# Minibinder mutations against a bacterial flavodoxin-like domain-containing protein

The target is a flavodoxin-like domain-containing protein from bacteria.

Target sequence: MSNQIVRRTFLKYCVLMTGSVVSGTYLLSSASYAAQSGKPLRILVVYFSMPETDNPHNMSREEENSTVVINGKVLGNTQYVAQLIQEMTGGDIFRILPQKPYPTDHRTLVDLAREEQKQDARPTIAGKIESPEAYDTIFIGYPNWWGDMPMILYTFLEQYDFSGKTIIPFCTHGGSGFSRTIRTMQDKQPGATVIRNGYSLSRSRMERAPSGVAGWLKEIGLKK

Starting minibinder: QLNMTPEELRRLHRLFQAQMEEEGLDEDEPVTMDELELALEDMAARGIEIEIDEDNPEELRRGLRELYRAVRAKRQRNPFQ

The predicted pose of the binder on its target:
């Protein structure tokens, strides 16, 4: 029953797409960022990720929701996407780490994240990008927390000036997608070009990350 | 699981984006291919039918609005990583 329903909708949709819509300018402007110089881009992959455990065994549902296990190693969801981007682009990578670690107890974490948002907090980042001027293309990745990027991302965005550079957002989420975060990022970096067609991946679909990231990077001109 | 190729999903996403832009909806809250796929799978699993009719612009608009509502409903249920 549901399979036949999906097939009927699919067939109507496919014919309409072929006959009714001129593809083109509404598409992601891949050329607006990737093809600027014809030379290799200097890429930095920046991310924040909050896996709620580092133990691959006996995970709670919330621990499973925030992690992916790759070859016995526990990664945060955003961390995994960041590593895939770095591997496929050959860029450098920088993990945003809080000076004061977040708690891993799920309820405590959720409440702290909400409180940070209410207080408009700027959690301190441990470490810094050594040579930010060396890069022309900055991927910035984060989980969606309460319809926003984590407040530590605000700390990061206020510490650097990426004027003249391209920022490419990516986000992992429970179902909230990017929310307004791409607009927020552009507002915080008014001199940068923030790409609106970033990569978004639900926690329930992490198995798709290798093919999804590869396809997205090809679409935006940064892979093969 | 949907019976759509990645190319077909990308085409649906482009149609969806064009309609949302035309209607002035959610330019600040973009809907991604990932979100559309999840909404379609959720609707199919619940037996909810969407009518997307190539020959009727009103039915196309209506079908894409139903899909938009499904995306919005899913966003509200899952607010934390």
């Amino acid at each position: 029953m549901s399979n036949q329903i999906v097939r009927r909708t699919f067939l109507k949709y496919c014919v309409l797409m072929t006959g009714s819509v001129v593809s083109g300018t509404y598409l992601l402007s891949s050329a607006s960022y990737a093809a600027q110089s014809g030379k290799p881009l200097r890429i930095l992959v920046v991310y924040f990720s909050m896996p709620e455990t580092d133990n691959p065994h006996n995970m709670s549902r919330e621990e499973e929701n925030s992690t992916v296990v790759i070859n016995g190693k526990v990664l945060g969801n955003t961390q995994y996407v960041a590593q895939l981007i770095q591997e496929m682009t050959g860029g450098d990578i920088f993990r945003i780490l809080p000076q004061k670690p977040y708690p891993t107890d799920h309820r405590t974490l959720v409440d702290l994240a909400r409180e940070e948002q209410k207080q408009d907090a700027r959690p301190t980042i441990a470490g810094k990008i050594e040579s930010p001027e060396a890069y022309d293309t900055i991927f910035i990745g984060y989980p969606n927390w309460w319809g926003d990027m984590p407040m530590i991302l605000y700390t990061f965005l206020e510490q650097y000036d990426f004027s003249g550079k391209t920022i490419i957002p990516f986000c992992t989420h429970g179902g909230s997608g990017f929310s307004r975060t791409i607009r927020t990022m552009q507002d915080k970096q008014p001199g940068a070009t923030v790409i609106r067609n970033g990569y978004s991946l639900s926690r329930s679909r992490m198995e798709r990350a290798p093919s999804g990231v590869a396809g997205w990077l090809k679409e935006i001109g940064l892979k093969k | 699981q949907l019976n759509m190729t990645p190319e077909e999903l990308r085409r649906l996403h482009r149609l969806f984006q064009a309609q949302m832009e035309e209607e002035g909806l959610d330019e600040d809250e973009p809907v991604t291919m990932d979100e559309l796929e999840l909404a379609l799978e959720d609707m199919a699993a619940r037996g909810i039918e969407i009518e997307i009719d190539e020959d009727n612009p009103e039915e196309l608009r209506r079908g894409l609005r139903e899909l938009y509502r499904a995306v919005r409903a899913k966003r509200q249920r899952n607010p934390f990583q």

Every structure and binding outcome here comes from computation, and none from experiment.

## 1. P30V

Binder Pro30, in the loop before helix 2, only grazes target Phe178, Ser179 and Ile182. With valine there, computed binding goes up, and this mutant becomes the template.

Val30 rests against target Ile182 and Arg196, while the backbones of binder Asp26 and Glu29 gain hydrogen bonds to that arginine. A small, branched hydrophobic residue probably fits here while freeing the loop from proline's constraint. Binder Asp34 also trades its hydrogen bond to target His173 for a salt bridge with Arg205.

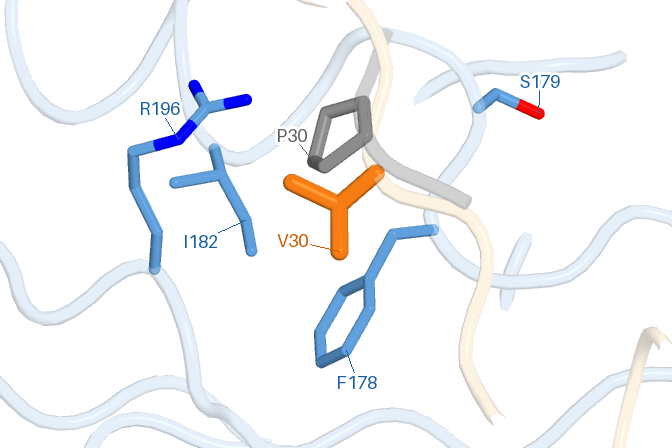
P30V beside target Phe178, Ser179, Ile182 and Arg196, with the old side chain gray, the new one orange and target residues blue. Here and below, any dashes link polar atoms that lie close in one sampled model; only those that persist from model to model count as bonds in the text.

## 2. R11M+E21D+P79A

In binder helix 1, Arg11 touches target Cys14, and Glu21 has no steady partner. Pro79, in the C-terminal loop, lies against target Trp146 and shares a backbone hydrogen bond with it. The predicted effect is strongly negative, so the template stays.

The mutant has no reliable binding pose. Losing proline's rigidity or gaining aspartate, a poor helix former, could contribute, but the mutations cannot be separated.

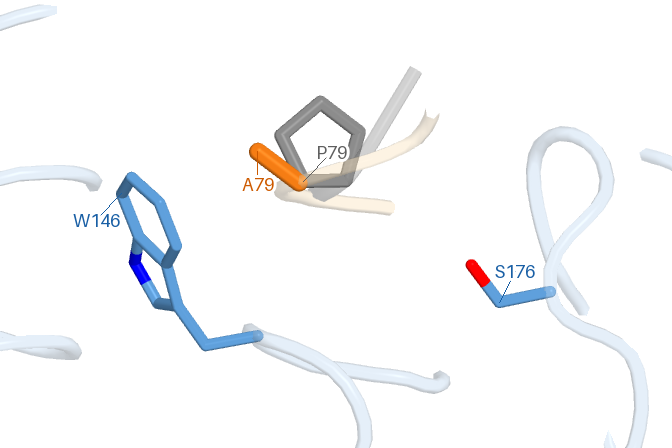
P79A with target Trp146 and Ser176.

## 3. Q81N

The binder's last residue, Gln81, hydrogen-bonds to target Glu52, Trp145 and the backbones of Met50 and Asn144, and also leans on Trp145. This mutant is expected to be a weaker binder and is set aside.

The pose shifts, and Asn81 keeps only the backbone bond to target Asn144. One carbon shorter, its amide probably cannot reach glutamine's partners.

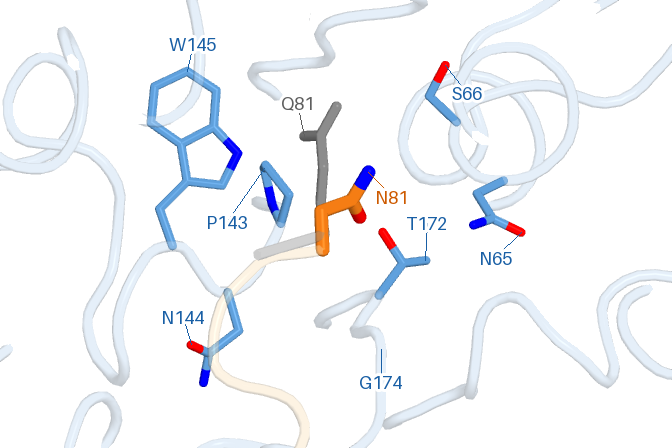
Q81N among target residues including Pro143, Asn144 and Trp145.

## 4. A44L

Ala44, in binder helix 2, just brushes target Asn3. Computed binding is essentially unchanged, and the template keeps alanine.

Leu44 finds no lasting contact, suggesting that the added hydrophobic bulk has nothing to bury itself against.

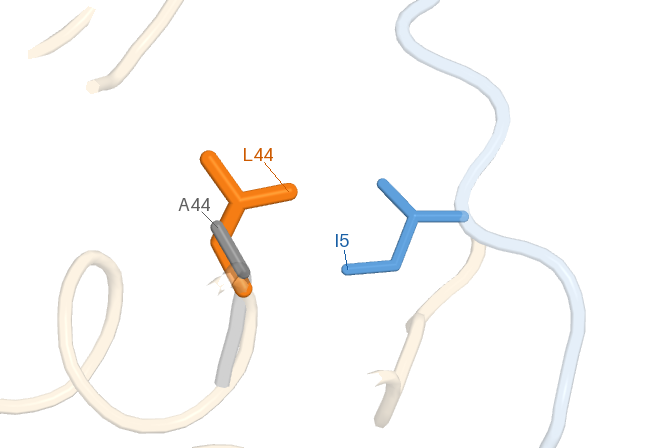
A44L near target Ile5.

## 5. E51K

Binder loop residue Glu51 forms a salt bridge with target Arg8. The predicted effect of reversing its charge is neutral, and the mutation is dropped.

Lys51 has no steady partner. The bridge from binder Asp34 to target Arg205 also goes, while the backbone of binder Glu27 gains a hydrogen bond to target Arg183. Either the lost bridges matter little or the new bond offsets them.

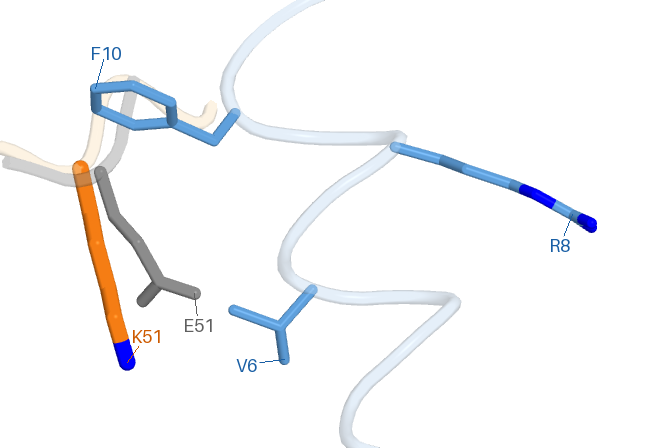
E51K with target Val6, Arg8 and Phe10.

## 6. R11L+E27A+V30W

Binder Arg11 touches target Cys14. In the loop before helix 2, Glu27 skims target Arg183 and Arg196, and Val30 sits against target Ile182 and Arg196. Computed binding goes down sharply, leaving the template as it was.

Leu11 and Ala27 make no stable contacts. Trp30 leaves target Ile182 to lie against Tyr26, Arg196 and Asn197, and binder Asp26 and Glu29 lose their backbone bonds to target Arg196. The large ring may displace the loop, though this mutant alone cannot single it out.

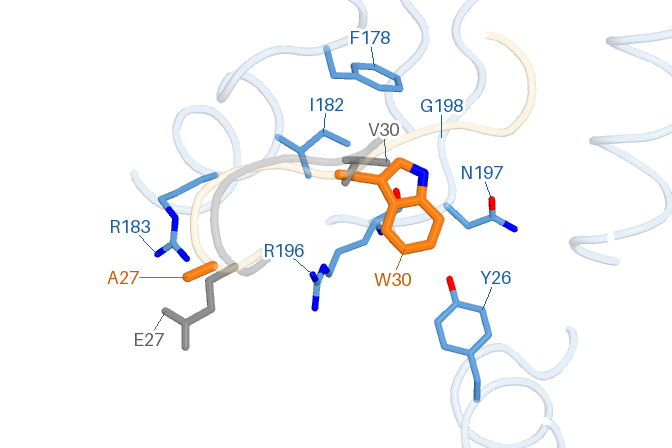
V30W and E27A with target residues including Tyr26, Ile182, Arg183, Arg196 and Asn197.

## 7. E41M

Glu41, in binder helix 2, pairs with target Arg205 in a salt bridge. The mutant is expected to bind about as well as the template, which is retained.

Met41 makes only a glancing contact with the arginine. The pose shifts, moving binder Val30 from target Arg196 to Phe178. This salt bridge appears dispensable.

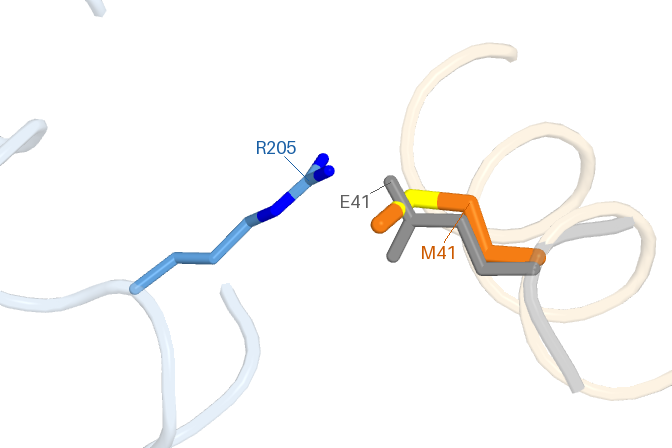
E41M beside target Arg205.

## 8. D34E+P79R+Q81N

Asp34, in binder helix 2, forms a salt bridge with target Arg205. Binder Pro79 lies against target Trp146, and Gln81 bonds to target Met50, Glu52, Asn144 and Trp145. The predicted effect is positive, and all three mutations enter the template.

Glu34 hydrogen-bonds to target His173, Ser200 and the Ser202 backbone, and nestles against Ser200 and Leu201, much as Asp34 did in the starting design. Binder Thr32 regains a hydrogen bond to target Ser200. Arg79 has no steady contact in this model, and Asn81 keeps only its backbone bond to target Asn144.

Glutamate's longer reach is a plausible explanation, but D34E is not isolated. Since Q81N alone lowers computed binding, the gain probably comes from the other mutations or from the combination.

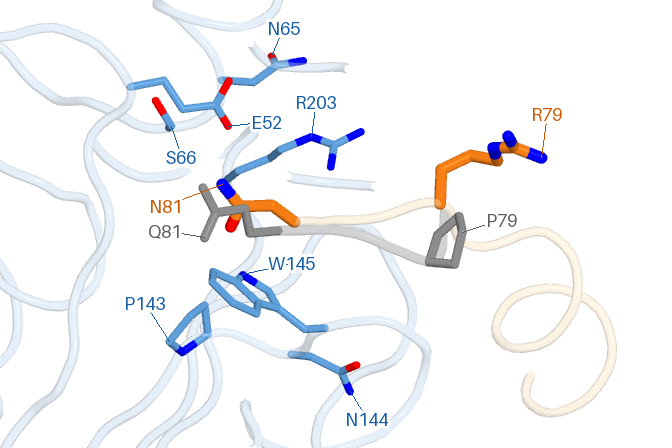
Q81N and P79R with target residues including Glu52, Asn144, Trp145 and Arg203.

## 9. V30W

Binder Val30 still rests on target Ile182 and Arg196. With tryptophan in its place, the design is expected to be a much weaker binder, so valine stays.

Trp30 again leaves target Ile182 for Tyr26, Arg196 and Asn197, this time adding a hydrogen bond to the Arg196 backbone. The pose shifts, and binder Arg75 loses its hold on target Ser176. The ring seems too large for valine's spot, and it could account for much of the loss in mutant 6.

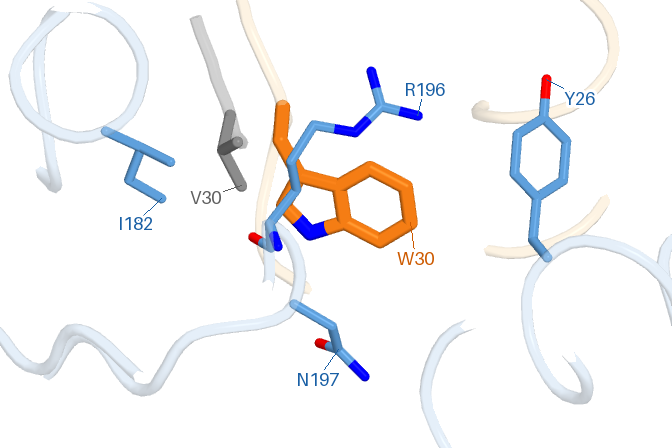
V30W with target Tyr26, Ile182, Arg196 and Asn197.

## 10. E8Y+E35T+E49K

Binder Glu8, in helix 1, lightly touches target Phe10 and Leu11. Glu35, in helix 2, lies against target Gly177, and loop residue Glu49 against target Ile5. Computed binding goes down steeply, and none of the mutations is kept.

No dependable pose emerges. Removing these acids and adding a lysine may be unfavorable against an arginine-rich surface, although none of the old contacts is a salt bridge and no single mutation can be blamed.

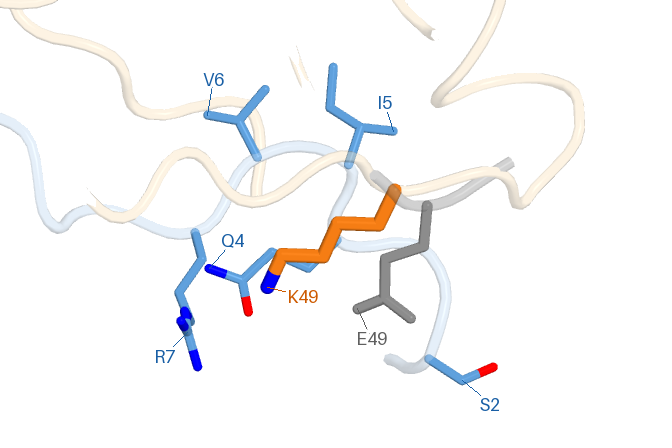
E49K, with the mutant laid onto the template's pose, near target residues including Ile5 and Arg7.

## 11. E29M

Binder loop residue Glu29 lies along target Arg180. The predicted effect is negative, and the template keeps glutamate.

Met29 only skims target Ser179 and Arg180. The pose shifts, with binder Leu15 and Glu54 leaving target Tyr13. An acid beside the arginine probably helps position the loop in a way that neutral methionine cannot.

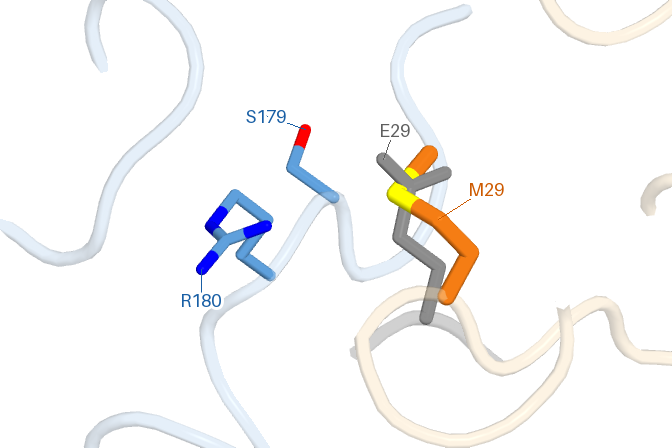
E29M with target Ser179 and Arg180.

## 12. L12V+R75E+N81T

Leu12, in binder helix 1, brushes target Phe10. Arg75, in helix 3, touches target Ser176 and bonds to it through its own backbone, while binder Asn81 shares a backbone bond with target Asn144. This mutant is expected to be a far weaker binder, and the template stands.

Its placement on the target is too uncertain to assign contacts. Two mutations fall in the binder's C-terminal segment and may unsettle it, but their individual effects are unknown.

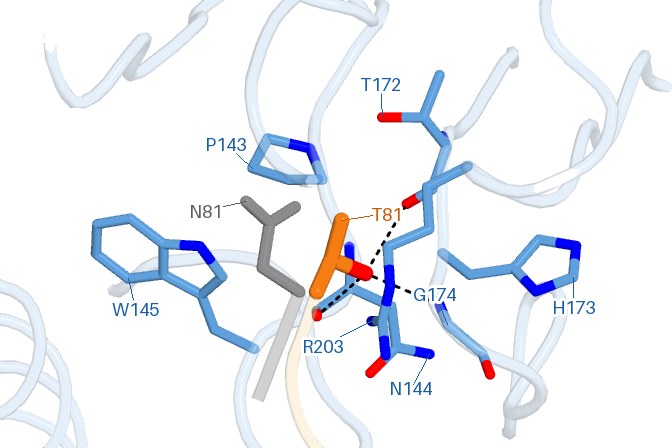
N81T among target residues including Pro143, Asn144, Thr172, His173 and Arg203.

## 13. F80W

Phe80, in the binder's C-terminal loop, sits among target Leu109, Val110, Ala113, Trp145 and Trp146, with its backbone bonded to target Arg203. Computed binding goes up, and Trp80 joins the template.

Tryptophan keeps the same partners. Its larger ring likely fills this hydrophobic, aromatic pocket more completely.

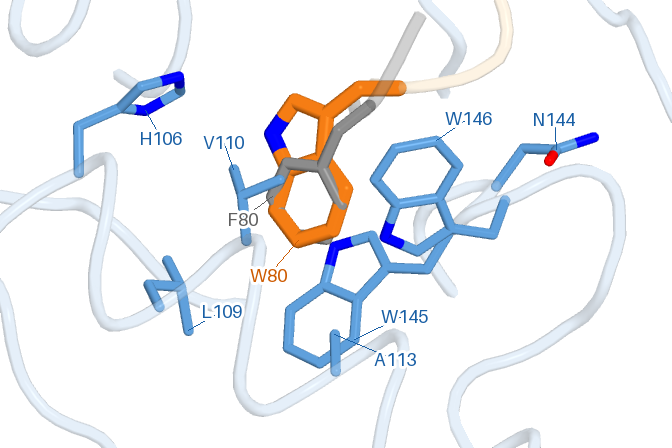
F80W with target residues including Leu109, Val110, Ala113, Trp145 and Trp146.

## 14. A44M

Ala44, in binder helix 2, now has no steady contact with the target. The predicted effect is negligible, so alanine remains.

Met44 finds no partner either. Together with A44L, this suggests that the position lies outside the working interface.

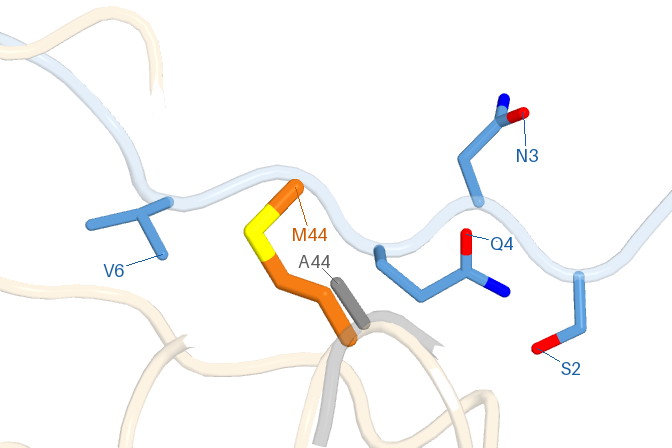
A44M near target Ser2, Asn3, Gln4 and Val6.

## 15. I50Q

Binder loop residue Ile50 makes no lasting contact with the target. Computed binding holds roughly level, and the template is unchanged.

Gln50 is likewise unengaged, which probably explains the tolerance. In helix 1, binder Leu15 gains target Cys14 and Met17, while binder Arg11 loses target Tyr13.

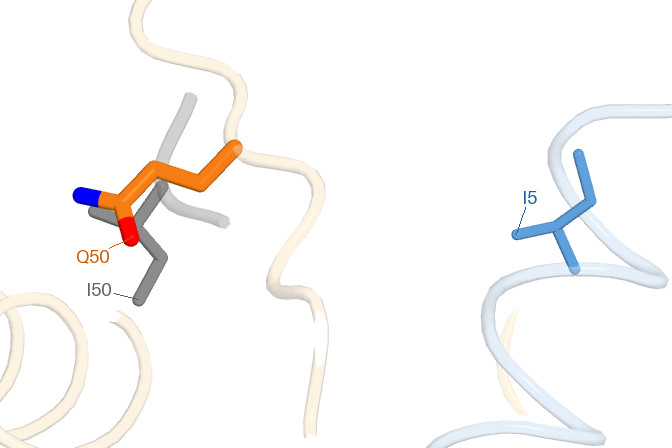
I50Q near target Ile5.

## What this target wants from a binder

The best design is mutant 13, carrying P30V+D34E+P79R+F80W+Q81N. It is expected to be a much stronger binder than the starting design, and its interface is modelled with confidence.

Final minibinder: QLNMTPEELRRLHRLFQAQMEEEGLDEDEVVTMEELELALEDMAARGIEIEIDEDNPEELRRGLRELYRAVRAKRQRNRWN

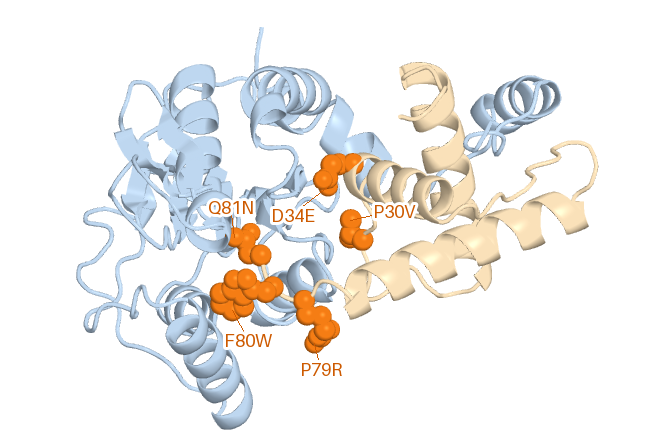
The final complex, with the target pale blue, the binder pale orange and side chains that differ from the start as orange spheres.

The predictions favor a large aromatic residue at binder position 80, with tryptophan ahead of phenylalanine in the pocket lined by target Trp145 and Trp146. Its neighbors hold on largely through backbone hydrogen bonds: in the final model, binder Arg75 and Asn78 bond to target Ser176, Arg79 to Trp146, and Asn81 to Asn144. Asn81 also reaches target Thr172 and His173 there, although glutamine is preferred in the only direct comparison.

At binder position 30, the predictions favor a compact hydrophobic side chain against target Ile182 and Arg196. They also support keeping the adjacent loop acidic, with binder Asp28 and Glu29 facing target Arg180, and Asp28 also pairing with Arg183. Binder Glu34 suits the polar site around target His173 and Ser200, though its benefit is seen only in combination.

Binder positions 41, 44, 50 and 51 tolerate the substitutions tried, with no predicted gain. The predictions argue against tryptophan at position 30 and methionine at position 29. Less specifically, they counsel caution when stripping several acids at once or altering the C-terminal segment together with helix 1.